Mutating a minibinder against a Streptomyces carrier domain-containing protein

The surface this binder covers is made of helices and their connecting loops, with a mixture of hydrophobic, small polar and acidic side chains. It belongs to a carrier domain-containing protein from Streptomyces, and the sequence given here may be just one domain of that protein.

Target sequence: MSQLPEQEEVSRIILEGLRDKLFLDGVTVDTNLVEPGLIDSAGFIRLFIVLEEEFDIEVTAHDLSLDRFQTVRSISEFVIAKRRRTVASESSVDAGRA

Starting minibinder, 82 residues: PLSREELERRIRASLDEMDPFFERLARRLAKRGKRISKREIRRIFADELLEHYEENFDEEGPRGEFENLFRIIRRVERRLAQ

Folding the sequences together gives this model.
């Protein structure tokens, strides 16, 4: 994956998911999704599925925080950080030693 | 406040949309040595959702709804984890 457009690519994929799966158009990367009620709990579950499928990441209960999921920008930051943390920090736990 | 019949209908629809999530969770647990089917995960999630809504009729709006969802997911994962 290229480095400069990674943020742009991740954000675009999330925005497409919001439009196609949650029926939210006109959203920007800074639009708050939670506080005005743009996404309900069912929509949030759909968003989880989009993130796990599109980015091949694992969203666990420990990852869940309202601050993290308030905007597409913060969701994109979470996705990028999650992919990088999984490579860097958890490989010694499960990869070569189990 | 929803009738039980309507609540169950909403829960069923949400669970159907979550089916890929249950499949992915089952695969992750299998890699960790825990054999549990997608169907069993779905049933546990349904039980937690139903119990939550029966206890919490007074929601605080969108923020409270998200906090409740996150709590349910944590409970399910805790029941399924070591």

Nothing here rests on binding measurements; every structure and outcome is a computed prediction. Each design is made from, and compared with, the parent sequence, meaning the best design so far. The first parent is the starting minibinder, which cannot be placed on the target with confidence.

1. Q: What happens to binding in the E65N design? A: It is predicted to stay about where it was. Asparagine removes a negative charge from binder helix 3, but neither version has a reliable position on the target, so there are no contacts to compare. The mutation is not kept.

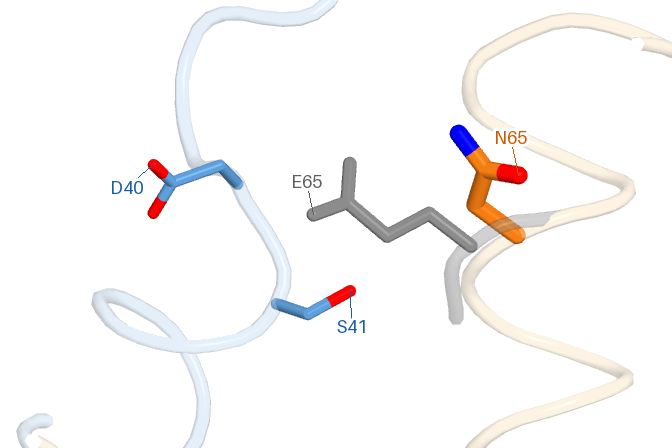
E65N is shown near target Asp40 and Ser41, with the old side chain in gray, the new one in orange and target residues in blue. Each close-up shows one of several predicted models, with close polar atoms joined by dashes; some don't hold up in repeat predictions, and the text doesn't count them.

2. Q: Is binding diminished in the design with E17D, F66V and E67L? A: No; predicted binding is enhanced. The binder now takes up a definite position. Its Asp17, in helix 1, forms a salt bridge with target Arg46. In helix 3, binder Val66 rests against target Phe44 and Leu66, and binder Leu67 meets that same leucine. Aliphatic side chains plausibly suit this hydrophobic patch better than a bulky ring and a charge, though no single mutation can take the credit. All three enter the parent sequence.

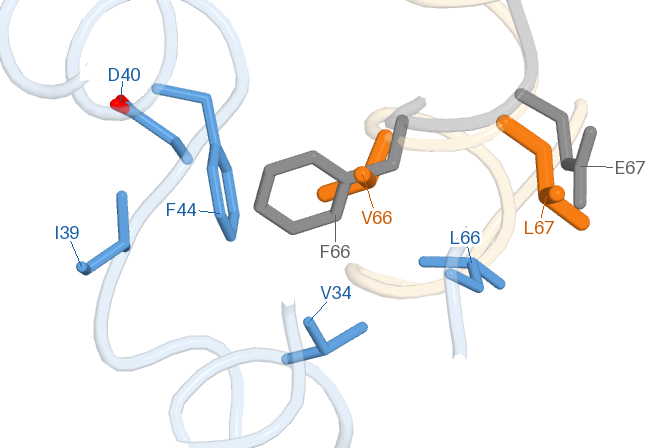
F66V and E67L are shown with target Val34, Ile39, Asp40, Phe44 and Leu66.

3. Q: Is the design with R24E and P62A better, worse or the same as the parent sequence for binding? A: Far worse, by prediction. In the parent, binder Arg24 in helix 1 lies against target Glu52 and forms a salt bridge with it, while binder Pro62 in helix 3 sits on target Gly37. The new design has no dependable placement. A glutamate facing a glutamate could be repelled, but losing the proline may also matter. Both mutations are dropped.

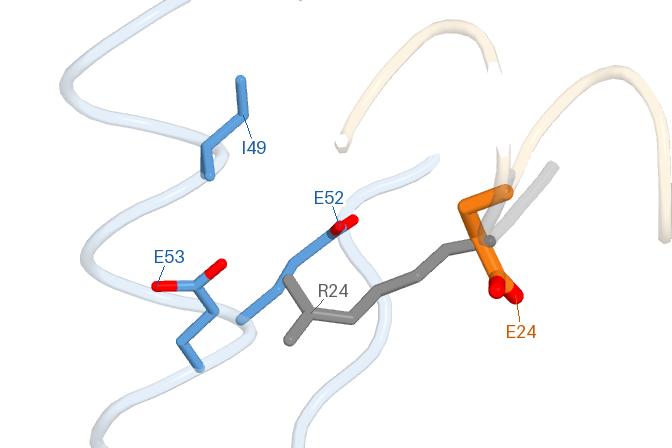
R24E is shown with target Ile49, Glu52 and Glu53.

4. Q: Would E65I disrupt binding? A: Yes, modelled binding is weaker. Binder Glu65 only grazes target Asp40 and Ser41, yet with isoleucine the binder's position becomes uncertain. A hydrophobic side chain may be poorly suited to these polar neighbours. Glutamate stays.

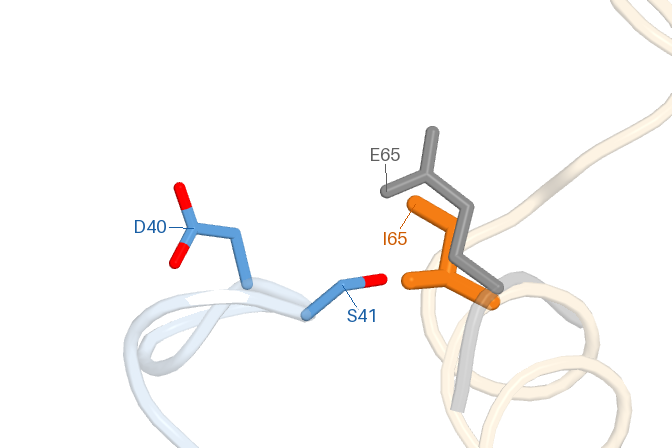
E65I appears beside target Asp40 and Ser41.

5. Q: After S14Y, how well does this binder bind? A: About as well as before, the prediction suggests. Binder Ser14, in helix 1, has no consistent contact, whereas tyrosine reaches target Ser41, leaning on it and making a hydrogen bond. The added contact brings no clear benefit, even with binder Arg24 now touching target Ile49. The parent sequence is unchanged.

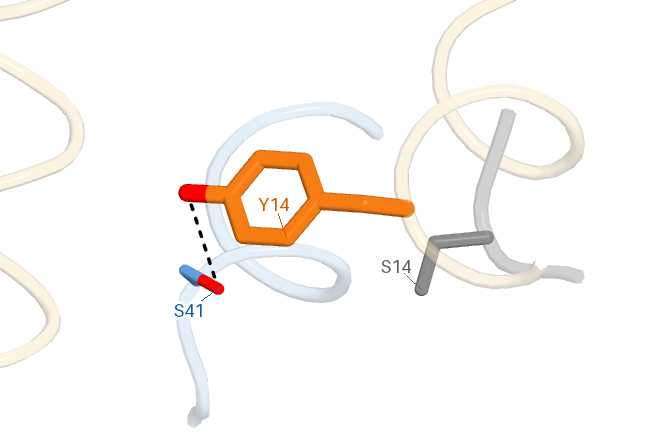
S14Y is shown near target Ser41, with the old binder laid onto the new pose.

6. Q: What happens to binding in the P62F design? A: It is predicted to fall sharply. Binder Pro62 fits against Gly37 in a target loop, and with phenylalanine no convincing complex emerges. Proline may offer both a compact fit and a well-defined start to helix 3, which would also agree with the design containing P62A. Proline is retained.

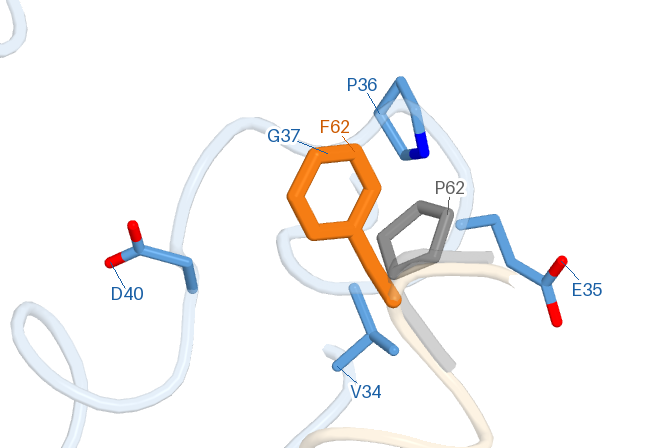
P62F is shown with target Val34, Glu35, Pro36, Gly37 and Asp40.

7. Q: Is binding diminished in the R63H design? A: Yes, it is expected to be diminished. Binder Arg63, in helix 3, touches target Leu66 and forms a salt bridge with target Glu35. Histidine, shorter and mostly uncharged, keeps only the leucine contact. The lost charge pair probably outweighs the hydrogen bond and packing that binder Glu65 gains with target Ser41. Arginine stays.

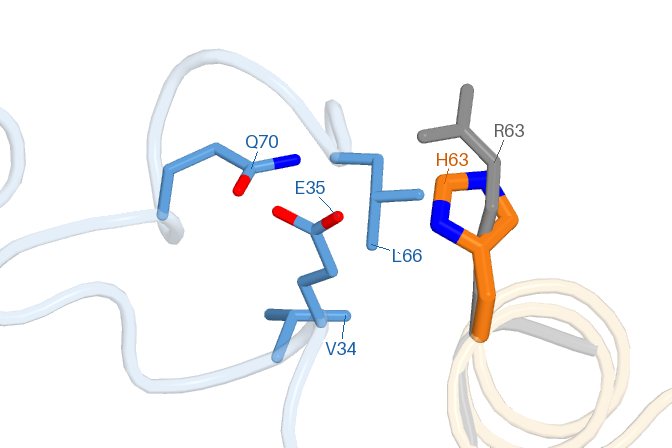
R63H appears with target Val34, Glu35, Leu66 and Gln70.

8. Q: Is the L69Y design better, worse or the same as the parent sequence for binding? A: Worse, as computed. At this helix 3 position, both leucine and tyrosine lie against target Ser41 and Ile45, and binder Phe21 even gains a contact with target Ile45. The contacts do not explain the decline. Leucine is retained.

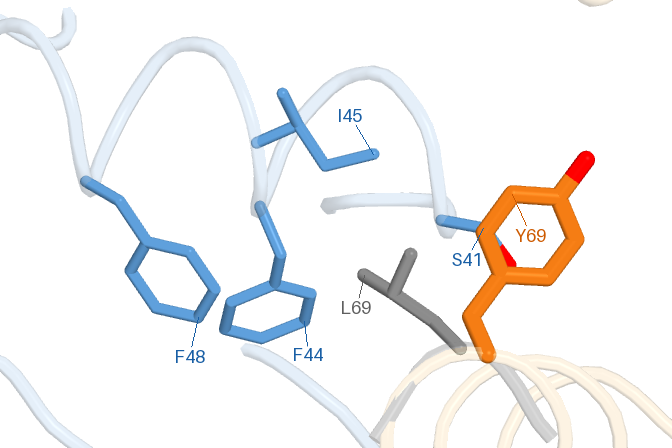
L69Y is shown with target Ser41, Phe44, Ile45 and Phe48.

9. Q: Would P20E with G61S disrupt binding? A: No, the pair enhances predicted binding. Binder Glu20 keeps the proline's contact with target Ile49, though it brings a like charge near target Glu53. Binder position 61, in a loop, has no lasting contact before or after. Elsewhere, binder Phe21 and Arg24 gain packing against target Ile45 and Ile49, respectively. Removing a proline may let helix 1 settle better, and serine may steady the loop, but their effects cannot be separated. Both are carried forward.

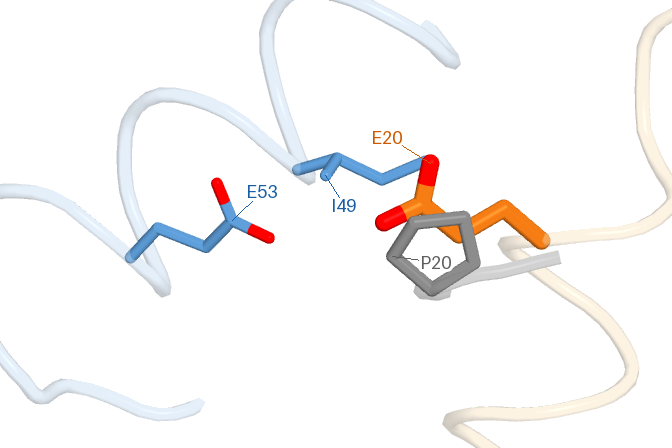
P20E appears beside target Ile49 and Glu53.

10. Q: After F70Y, how well does this binder bind? A: Less well than before, by prediction. Binder Phe70, in helix 3, nestles among target Phe48, Leu64, Ser65, Leu66 and Phe69. Tyrosine loses the contact with target Phe69, and binder Arg32 loses its salt bridge with target Glu58. The added hydroxyl may be hard to accommodate in this largely nonpolar pocket. The mutation is dropped.

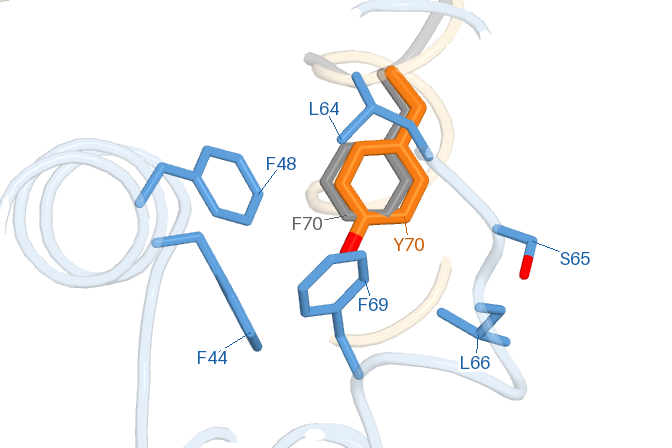
F70Y is shown among target Phe44, Phe48, Leu64, Ser65, Leu66 and Phe69.

11. Q: What happens to binding in the design with D17E, R28F and V66Y? A: It is expected to drop a long way. In the parent, binder Asp17 touches target Ala42 and pairs with target Arg46. Binder Arg28, in helix 1, forms a salt bridge with target Glu52 and lies against target Glu58, while binder Val66 covers target Phe44 and Leu66. The new design cannot be placed reliably. Losing a positive charge, crowding the valine's site or lengthening the acidic side chain could each contribute. None is kept.

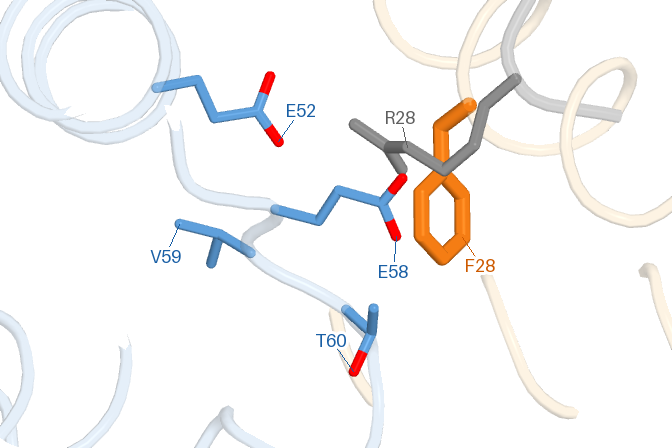
R28F is shown with target Glu52, Glu58, Val59 and Thr60, with the variant laid onto the earlier design's pose.

12. Q: Is binding diminished in the F70L design? A: Yes, predicted binding is greatly diminished. Leucine still reaches target Phe48, Leu64 and Leu66, but gives up target Ser65 and Phe69. Being hydrophobic is apparently not enough, and the pocket seems to need the reach and flat shape of the ring. Phenylalanine stays.

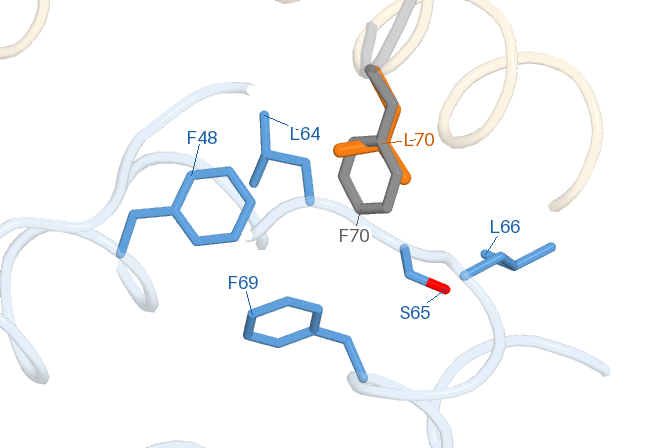
F70L appears among target Phe48, Leu64, Ser65, Leu66 and Phe69.

13. Q: Is the F70Q design better, worse or the same as the parent sequence for binding? A: Much worse, as modelled. With a polar amide replacing the ring that fills the pocket, the binder has no trustworthy position. Together, the tyrosine, leucine and glutamine results suggest that this site prefers a side chain both aromatic and nonpolar. The parent sequence stands.

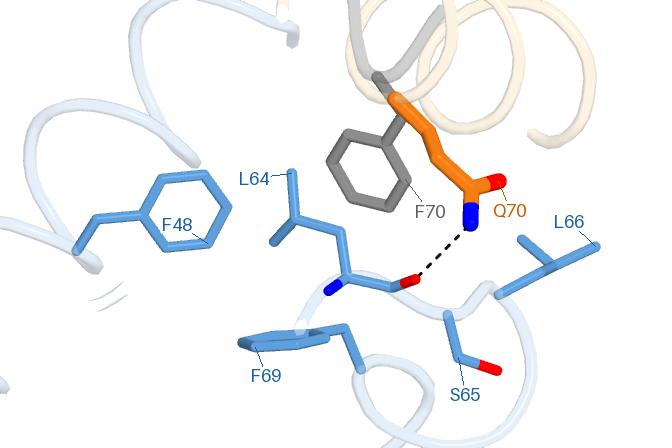
F70Q is shown with target Phe48, Leu64, Ser65, Leu66 and Phe69.

14. Q: Would A46G disrupt binding? A: No, it is predicted to enhance binding. Binder position 46, in helix 2, makes no persistent contact with the target as either alanine or glycine, so the contacts offer no explanation. The mutation joins the parent sequence.

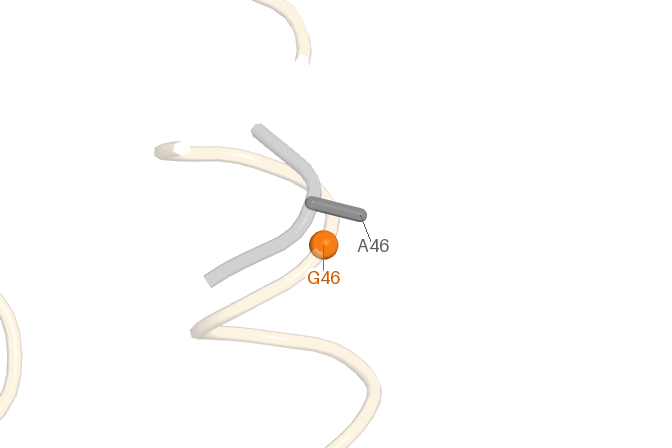
A46G is shown with no target residue close enough to draw.

15. Q: After F21L, L69S and F70Y, how well does this binder bind? A: Far less well than before, the prediction says. In the parent, binder Phe21 in helix 1 touches target Ile45, binder Leu69 meets target Ser41 and Ile45, and binder Phe70 fills its pocket. The new design has no well-defined placement. F70Y was already unfavorable alone in an earlier parent, and shrinking two side chains around target Ile45 may add to the cost. All three are discarded.

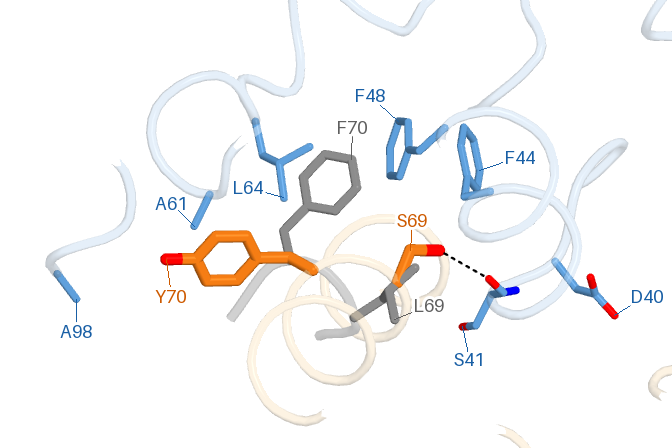
F70Y and L69S are shown with target residues including Ser41, Phe44, Phe48 and Leu64.

16. Q: What happens to binding in the V76A design? A: It is predicted to go up. Neither valine nor alanine at this helix 3 position holds a contact with the target. Elsewhere, binder Asp17 regains its packing against target Ala42, and binder Glu65 settles against target Ser41 with a hydrogen bond. The smaller side chain may act indirectly, by letting the binder's helices shift. The mutation is kept.

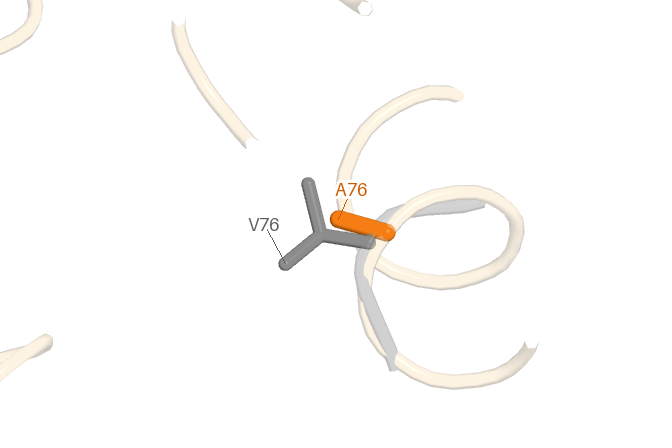
V76A is shown with no target residue near enough to include.

The best design overall carries E17D, P20E, A46G, G61S, F66V, E67L and V76A. Its predicted binding is far better than that of the start, and its interface is modelled with confidence.

Final sequence: PLSREELERRIRASLDDMDEFFERLARRLAKRGKRISKREIRRIFGDELLEHYEENFDEESPRGEVLNLFRIIRRAERRLAQ

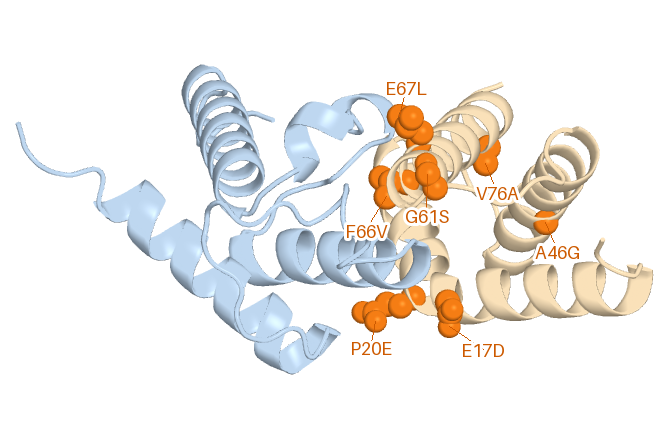
The whole final complex is shown with the target in pale blue, the binder in pale orange and the side chains that differ from the start as orange spheres.

What does this target want from a binder? The predictions favor a closely fitted hydrophobic centre, supplied mainly by helix 3. The clearest preference is for phenylalanine at binder position 70, against target Phe48, Leu64, Ser65 and Phe69. Aliphatic side chains surround it: binder Val66 on target Val34, Phe44 and Leu66, binder Leu67 on target Leu66, and binder Leu69 on target Ser41 and Ile45. From helix 1, binder Met18 and Phe21 also cover target Ile45. Binder Ile73, Arg74 and Glu77 lie against target Ala61, though no mutation tests them.

Around this centre, the predictions favor long, positive side chains facing the target's glutamates. Binder Arg63 pairs with target Glu35, binder Arg24 with target Glu52 and Glu53, binder Arg28 with target Glu52, and binder Lys31 with target Glu58. Of these, only binder Arg63 is tested alone. The predictions also favor keeping binder Pro62 against target Gly37 and the polar binder Glu65 beside target Ser41, along with small residues at binder positions 46 and 76, outside the interface.

On the same predicted evidence, the binder should avoid tyrosine, leucine or glutamine at position 70, tyrosine at 69, isoleucine at 65, histidine at 63 and phenylalanine at 62. Replacing binder Arg24 or Arg28 also looks risky, although each is changed only alongside other mutations.